The target is DNA polymerase III subunit psi, from bacteria.

Target sequence: MNKYLHAMGIELWRSRQDSPSQVPFMLLVPDADERVLQHPLVLKVLALLGLEAGQCSVGNRPVAGQEVIWNMFPEPVEGAWLHSSQPAQLMSGSEGKRALWQQIWHRLEAK

Starting antibody Fv, with heavy (HC) and light (LC) chains each numbered sequentially: VH: QVQLVQSGAEVKKPGASVKVSCKASGYNITLHNINWMRQAPGQGLEWMGWINPLRNRATYADKFQGRVTFTLDTSISTAYMELSRLRSDDTAVYYCARLWSPDDENGDYWGQGTLVTVSS VL: DVVMTQSPLSLPVTLGQPASISCRSSQSVVNIFDINPLHWYLQKPGQSPQLLIYLNSNRFSGVPDRFSGSGSGTDFTLKISRVEAEDVGVYYCMQQLERPYTFGQGTKLEIK

Backbone model:
Amino acid sequence: MNKYLHAMGIELWRSRQDSPSQVPFMLLVPDADERVLQHPLVLKVLALLGLEAGQCSVGNRPVAGQEVIWNMFPEPVEGAWLHSSQPAQLMSGSEGKRALWQQIWHRLEAK
Amino acid sequence: QVQLVQSGAEVKKPGASVKVSCKASGYNITLHNINWMRQAPGQGLEWMGWINPLRNRATYADKFQGRVTFTLDTSISTAYMELSRLRSDDTAVYYCARLWSPDDENGDYWGQGTLVTVSS
Amino acid sequence: DVVMTQSPLSLPVTLGQPASISCRSSQSVVNIFDINPLHWYLQKPGQSPQLLIYLNSNRFSGVPDRFSGSGSGTDFTLKISRVEAEDVGVYYCMQQLERPYTFGQGTKLEIK
Repeated sequence: MNKYLHAMGIELWRSRQDSPSQVPFMLLVPDADERVLQHPLVLKVLALLGLEAGQCSVGNRPVAGQEVIWNMFPEPVEGAWLHSSQPAQLMSGSEGKRALWQQIWHRLEAK
Repeated sequence: QVQLVQSGAEVKKPGASVKVSCKASGYNITLHNINWMRQAPGQGLEWMGWINPLRNRATYADKFQGRVTFTLDTSISTAYMELSRLRSDDTAVYYCARLWSPDDENGDYWGQGTLVTVSS
Repeated sequence: DVVMTQSPLSLPVTLGQPASISCRSSQSVVNIFDINPLHWYLQKPGQSPQLLIYLNSNRFSGVPDRFSGSGSGTDFTLKISRVEAEDVGVYYCMQQLERPYTFGQGTKLEIK
């Protein structure tokens, strides 16, 4: 998806004064509910990754020019940093939380 | 079968250096950090740090920063720990280990240990 | 650094009797996912340490079910329901919450 904007030569940061800039990162969430960026677990995970909520958008499909950092759909997305269920399901059990922790561990150690 | 085999015991004088080898077999050494611990006689275990073999990047516990170097030779699947400016209180058994980690819950493997004795 | 304090440091036990080892940490050993990266090791005489319990309560492969771990926050316990002769050695707790990873001082279990 990012290759569409890249192939067109669009500069993502060109117009930062006149309108909201497209932020560099995206969470893929089935219901596209932006309130996910207010969830305490989501904020803590973003902080571990060195990110702030203001650097991220929420949607239900990839957007060219944005890097998918967290896929909350059942289906995998190539290149996504993290893959899990939505926070409500994560908080209801332990297996999903451990799987997400394993992915974060791997990513932080790979840096 | 995963194995970590360390070099033999060493006797050193104060002020010298020692280099302990840790040869890995039964897995691809680039997939897991190699940790180093030591255990002074009659004492507990002390974590010294690790080397990330994929990045060839070491992390050291502050206590050892500046005196210890971890290196890796992936062509012979061997990690090394070198400790310099030895003191008598560096006398210990030194272990390399592939410690349990969140992304490998079935692995925890230790070398047999290497006794380093520092005496005048 | 997270300081891990074990008690007792010496634990004589009669064969077939239970044993209990305490580990206390200077700060809570829990991550943002409510997981306790607290492990227990056994070092038998003349051997390298071996992992018994990972993440507070999970038995490592091949570890008998007479070993169990529990606790939370700053207080953790390893229990052996019936001590056997092969259980002799020094037990260590270890935290993997933050670097440097740290061990308790060890608890020497002996048959009396």

Every structure and outcome here reflects a computed view of the interface, and none is a laboratory measurement.

## Step 1: HC P102N

The binder's HC P102, in CDR-H3, rests against target W101, Q102 and W105, and its backbone hydrogen-bonds to Q102. With asparagine here, the design ranks far lower, and the starting design remains the incumbent, the best so far. No reliable binding pose emerges. Proline probably supplies both a compact nonpolar surface and a backbone constraint that asparagine lacks.

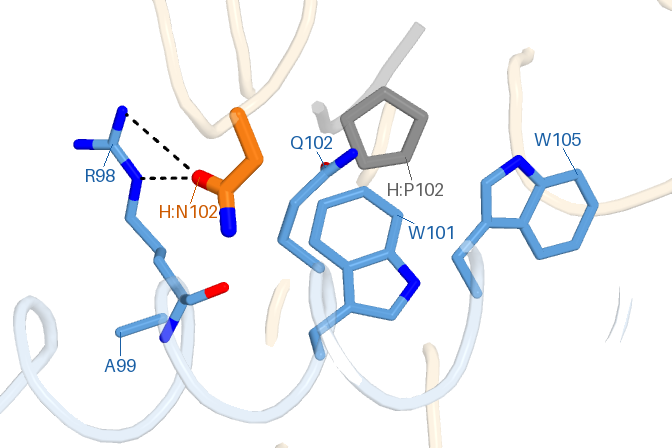
HC P102N, with the old side chain gray, the new one orange, and target residues including W101, Q102 and W105 blue. Only one of the repeated predictions is pictured each time, with dashes for its possible hydrogen bonds; the text follows the consensus of the predictions, so the two can differ.

## Step 2: LC I35F

In CDR-L1, LC I35 lies against target R98 and W101. Phenylalanine makes a better predicted binder, which becomes the incumbent. The ring keeps both contacts and also reaches target S94 and K97, suggesting that a broad, flat side chain covers more of this helix face.

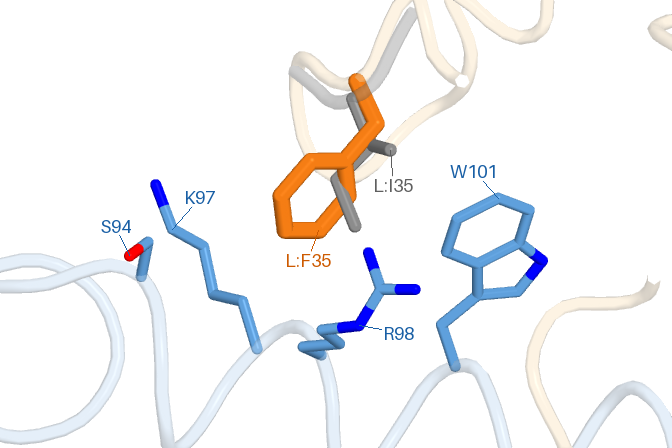
LC I35F beside target S94, K97, R98 and W101.

## Step 3: LC N31Y + LC F35Q

LC N31 only grazes target W101, while LC F35 covers target S94, K97, R98 and W101. Computed binding goes down, and the pair is discarded. In a shifted pose, the tyrosine meets target L48, W101, I104 and W105 and hydrogen-bonds to the backbone of both tryptophans, but the glutamine scarcely reaches W101. LC I32 and LC F33 also lose target V45. The lost packing may outweigh the additions, though neither mutation is tested alone.

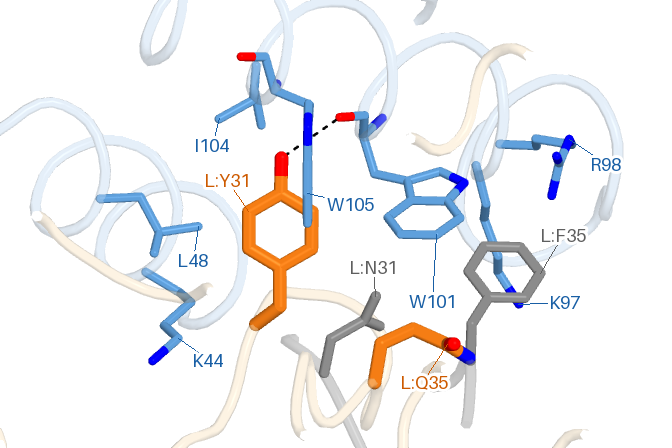
LC N31Y + LC F35Q among target residues including L48, R98, W101 and W105.

## Step 4: LC I32Y

LC I32 sits on a largely aliphatic patch formed by target L41, K44, V45 and L48. Tyrosine brings a large predicted loss, so isoleucine stays. The new ring retains target K44 and L48 but gives up L41 and V45, probably because it is too long and flat to settle where the branched side chain fits.

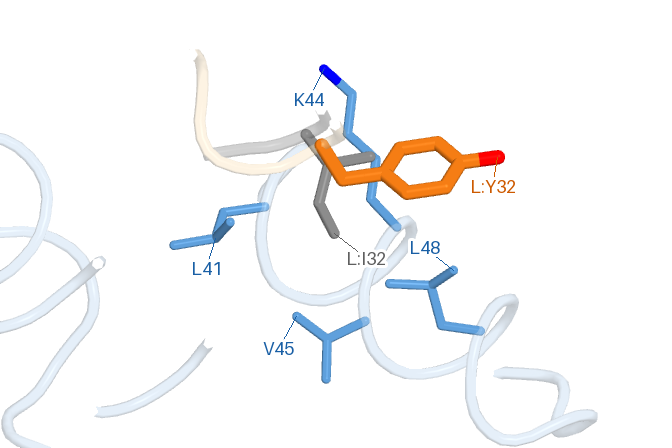
LC I32Y with target L41, K44, V45 and L48.

## Step 5: LC Y101W

LC Y101, in CDR-L3, makes only marginal contact with target W105 and E109. Tryptophan leaves computed binding essentially unchanged and is not adopted. Both the larger ring and HC D103 now lie against target W105, contacts that appear to add little.

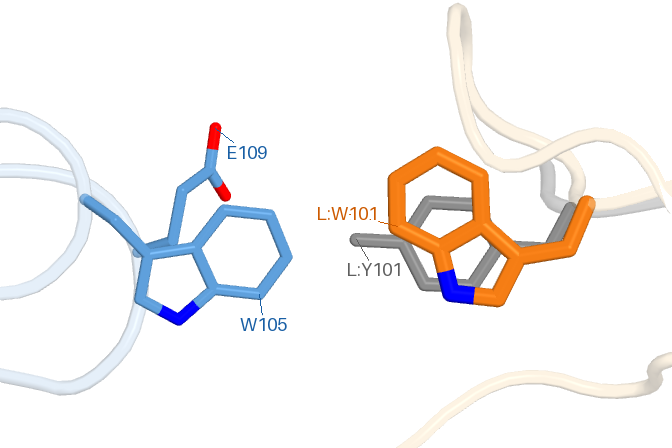
LC Y101W near target W105 and E109.

## Step 6: HC N52R + LC R99K

HC N52, in CDR-H2, hydrogen-bonds to the backbone of target E109 and A110, and LC R99, in CDR-L3, forms a salt bridge with E109. The pair is computed to be favorable and is carried forward. The arginine leans on target E109, the lysine preserves the salt bridge, and HC D103 gains contact with target W105 and a hydrogen bond to H106. Extra positive charge near the target glutamate may help, but the gain belongs to the pair.

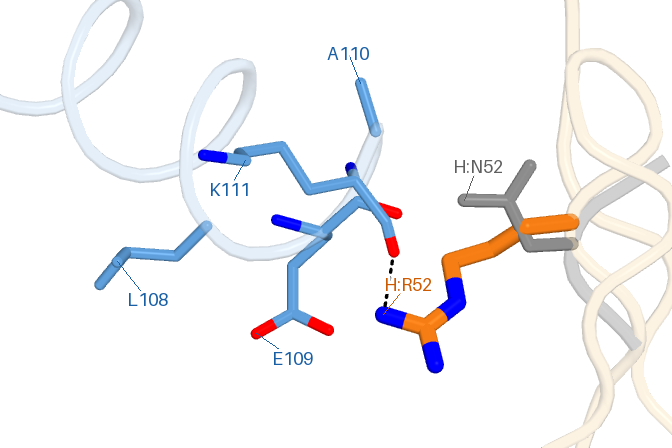
HC N52R alongside target L108, E109, A110 and K111.

## Step 7: HC P102Y + HC D103S + LC K99H

HC P102 contacts target W101, Q102 and W105; HC D103 touches W105 and hydrogen-bonds to H106; LC K99 pairs with target E109. The triple mutant is a far poorer predicted binder and is dropped. It cannot be placed on the target with confidence. Losing proline could suffice, as in step 1, although removing two charged partners may contribute.

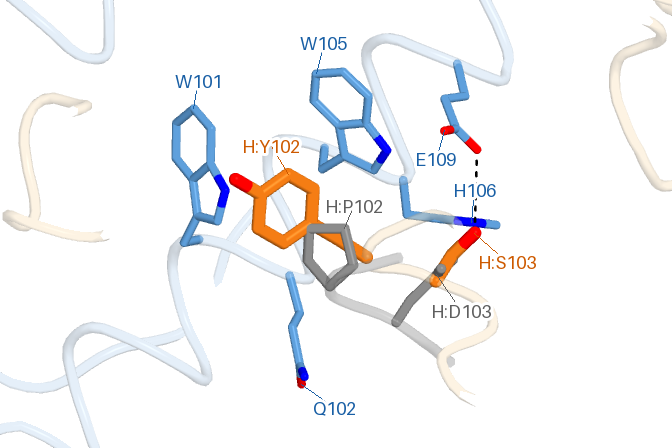
HC P102Y + HC D103S with target residues including W101, Q102, W105 and H106.

## Step 8: HC R57I + LC Y54F + LC K99V

HC R57 in CDR-H2 has no consistent target contact, framework residue LC Y54 brushes target R98, and LC K99 bridges to target E109. This variant ranks lower, leaving the incumbent in place. None of the new side chains engages the target steadily, and HC P102 loses its packing against target Q102. The missing salt bridge is a plausible cause, though it is not isolated.

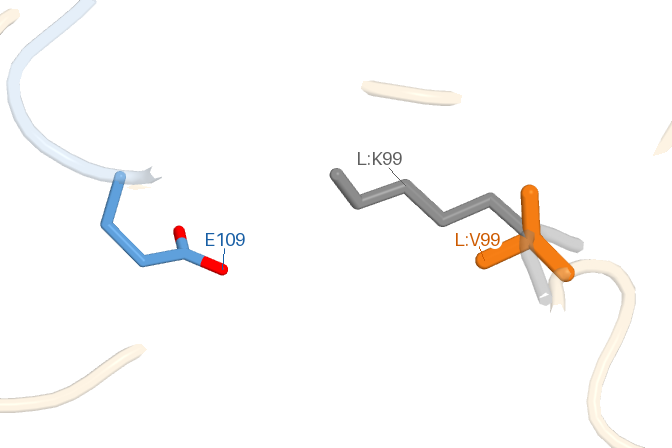
LC K99V and target E109.

## Step 9: HC P102Q

Glutamine replaces the proline lying against target W101, Q102 and W105. Computed binding goes down sharply, and proline is retained. Again the prediction finds no dependable pose. A longer amide serves no better than asparagine, which fits a need for proline's ring and the loop shape it imposes.

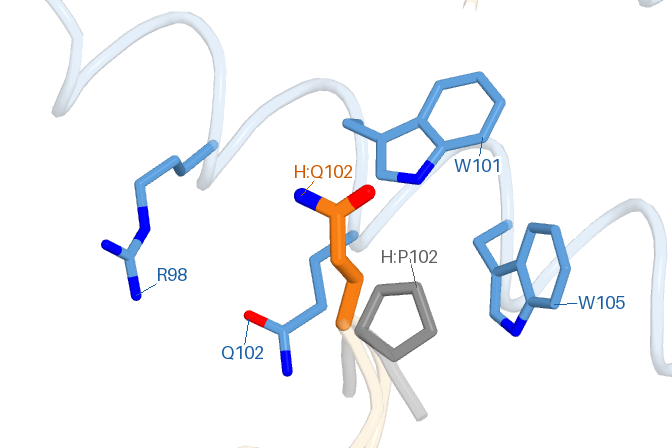
HC P102Q beside target R98, W101, Q102 and W105.

## Step 10: HC L54S + HC S101T + HC D103E

HC L54, in CDR-H2, hardly reaches target A110. In CDR-H3, HC S101 and HC D103 both touch target W105, and the aspartate hydrogen-bonds to target H106. The result is a predicted gain and a new incumbent. The serine hydrogen-bonds to the backbone of target A110, the threonine stays on W105, and the glutamate adds packing against H106 to the aspartate's interactions, while HC P102 loses packing against target Q102. A small hydroxyl donor and a longer acid plausibly suit these spots, but their shares cannot be separated.

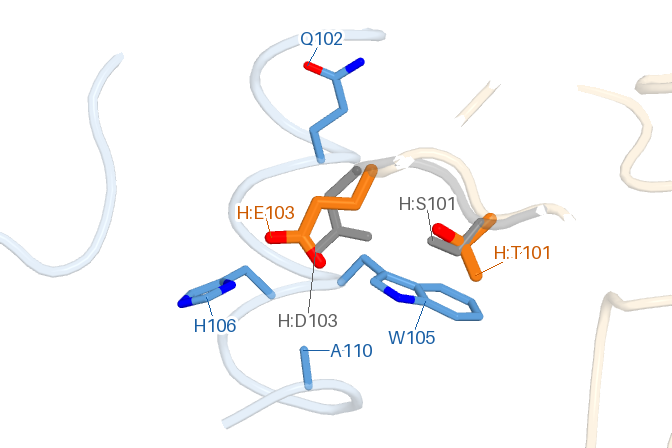
HC S101T + HC D103E with target Q102, W105, H106 and A110.

## Step 11: HC R52Q + LC N31W

HC R52 now hydrogen-bonds to the backbone of target L108 and rests on E109, while LC N31 skims target W101. The pair is computed to be strongly unfavorable and is set aside. The glutamine bonds to the backbone of target E109, and the tryptophan meets target W101 and W105. However, HC N33 and HC S54 lose their hydrogen bonds to the target backbone, and HC W50 leaves target W105. Light-chain packing seems to come at the heavy chain's expense.

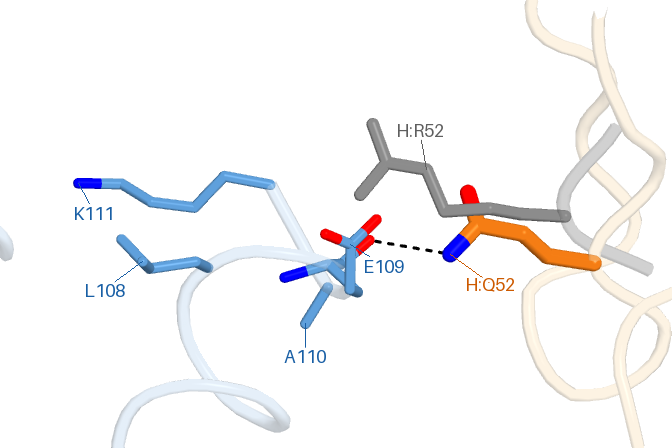
HC R52Q near target L108, E109, A110 and K111.

## Step 12: HC E105A + LC N31I + LC D34A

HC E105 and LC D34 form salt bridges with target R98 and K97, respectively, and LC N31 lies at the edge of target W101. The mutant ranks far below the incumbent, which stands. Neither alanine holds a contact, and although the isoleucine touches target W101, the pose shifts and the same HC N33, W50 and S54 contacts vanish as in step 11. Removing the acids that complement a basic patch likely contributes.

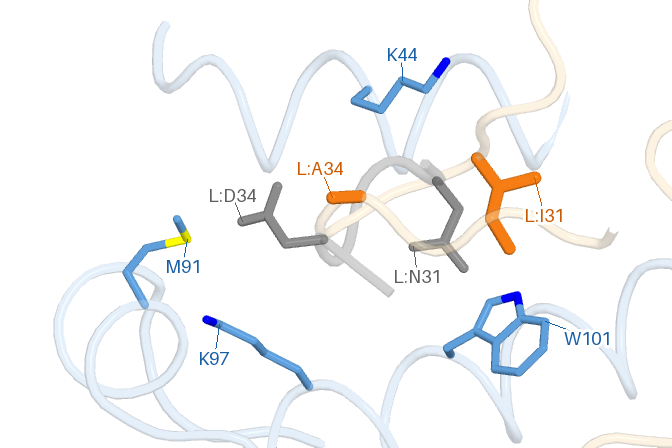
LC N31I + LC D34A with target K44, M91, K97 and W101.

## Step 13: HC R52A + LC F35L

HC R52 engages target L108 and E109, and LC F35 spans target S94, K97, R98 and W101. A large predicted loss follows, and neither mutation is kept. The alanine only grazes target E109 and A110, and the leucine holds just R98 and W101. HC E103 also loses target W105, and LC F33 loses target K97. Trimming two separate parts of the interface may loosen their neighbors too.

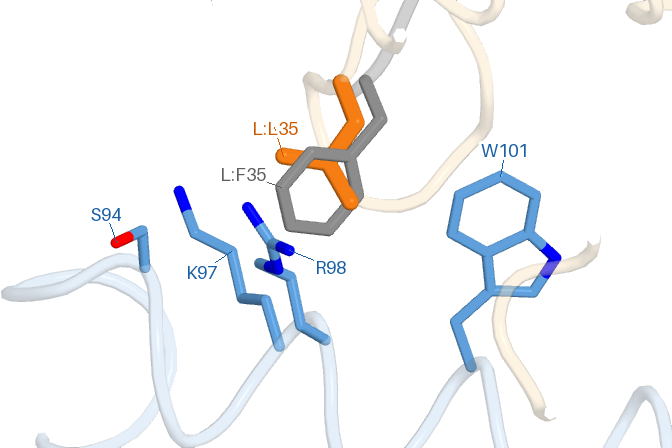
LC F35L against target S94, K97, R98 and W101.

## Step 14: LC F35M

Here the only change is to the ring covering target S94, K97, R98 and W101. Methionine gives a poorer predicted binder, so phenylalanine remains. The new side chain misses target S94 while keeping the rest, and its flexibility may make it a less effective cover than a rigid ring.

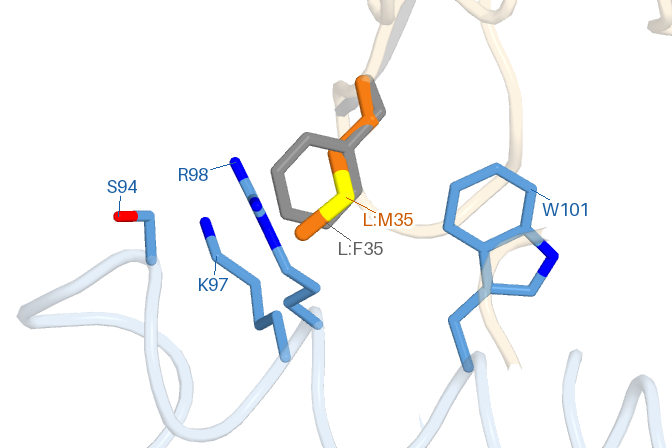
LC F35M with target S94, K97, R98 and W101.

## Step 15: HC R52N + HC E103D + LC F35I

These mutations restore starting residues in place of HC R52 on target L108 and E109, HC E103 on target W105 and H106, and LC F35 on target S94, K97, R98 and W101. The variant ranks about level, and the incumbent is kept. The asparagine bonds to the backbone of target E109, the aspartate matches the glutamate's contacts, and the isoleucine reaches only R98 and W101. New contacts from HC P102 and HC E105 to target Q102, and from LC Q96 to target W105, may compensate, but they do not clearly explain why undoing step 2 carries no evident cost.

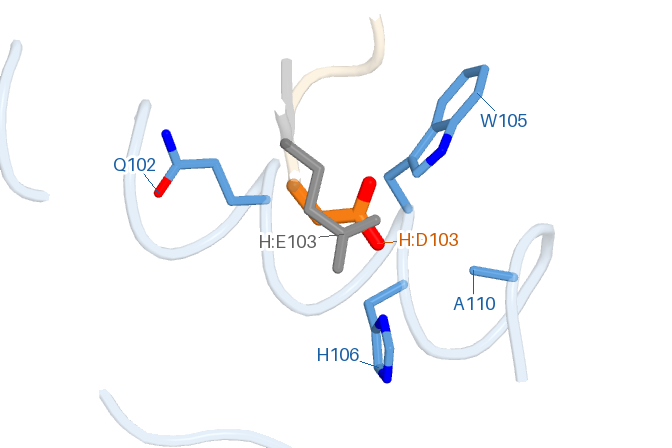
HC E103D beside target Q102, W105, H106 and A110.

## The final design

The best design is the incumbent from step 10, carrying HC N52R + HC L54S + HC S101T + HC D103E + LC I35F + LC R99K. It is a far better predicted binder than the start, and its interface is modelled with moderate confidence.

Final sequence: VH: QVQLVQSGAEVKKPGASVKVSCKASGYNITLHNINWMRQAPGQGLEWMGWIRPSRNRATYADKFQGRVTFTLDTSISTAYMELSRLRSDDTAVYYCARLWTPEDENGDYWGQGTLVTVSS VL: DVVMTQSPLSLPVTLGQPASISCRSSQSVVNIFDFNPLHWYLQKPGQSPQLLIYLNSNRFSGVPDRFSGSGSGTDFTLKISRVEAEDVGVYYCMQQLEKPYTFGQGTKLEIK

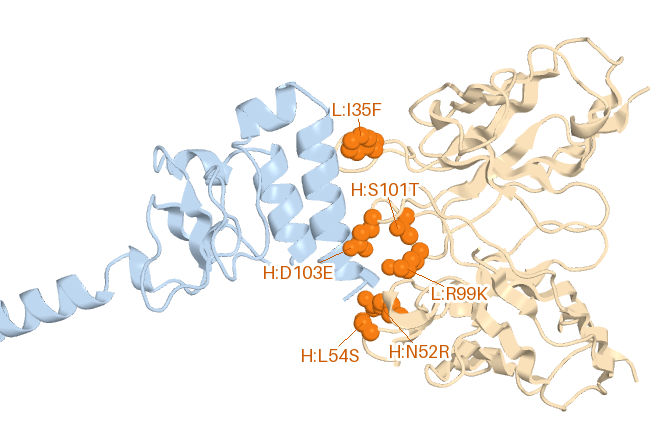
The final complex, with the target pale blue, the binder pale orange, and side chains that differ from the start as orange spheres.

## What this target wants

The predictions favor nonpolar packing around target W101 and W105. HC P102 touches both, and every variant without it loses a credible pose. In CDR-L1, branched LC I32 suits the patch around target L41 and V45, while LC F33, never varied, spans that patch and target W101 and I104. At LC 35, phenylalanine outranks isoleucine and methionine in single substitutions, although isoleucine is tolerated in one combination.

Around this core, the favored designs match charges: acidic LC D34 and HC E105 face target K97 and R98, and a basic LC 99 faces target E109. Either acid at HC 103 can hydrogen-bond to target H106. Donors at HC 33, 52 and 54 meet the target backbone from L108 to A110, with arginine or asparagine both workable at HC 52. These polar preferences rest on modelled contacts and combined mutations, so they are less certain.

The predictions argue against replacing HC P102, putting tyrosine at LC 32, or stripping the salt bridges. Bulky residues at LC 31 also warrant caution: each adds local contact, yet each appears in a combination that ranks lower and loses contacts elsewhere.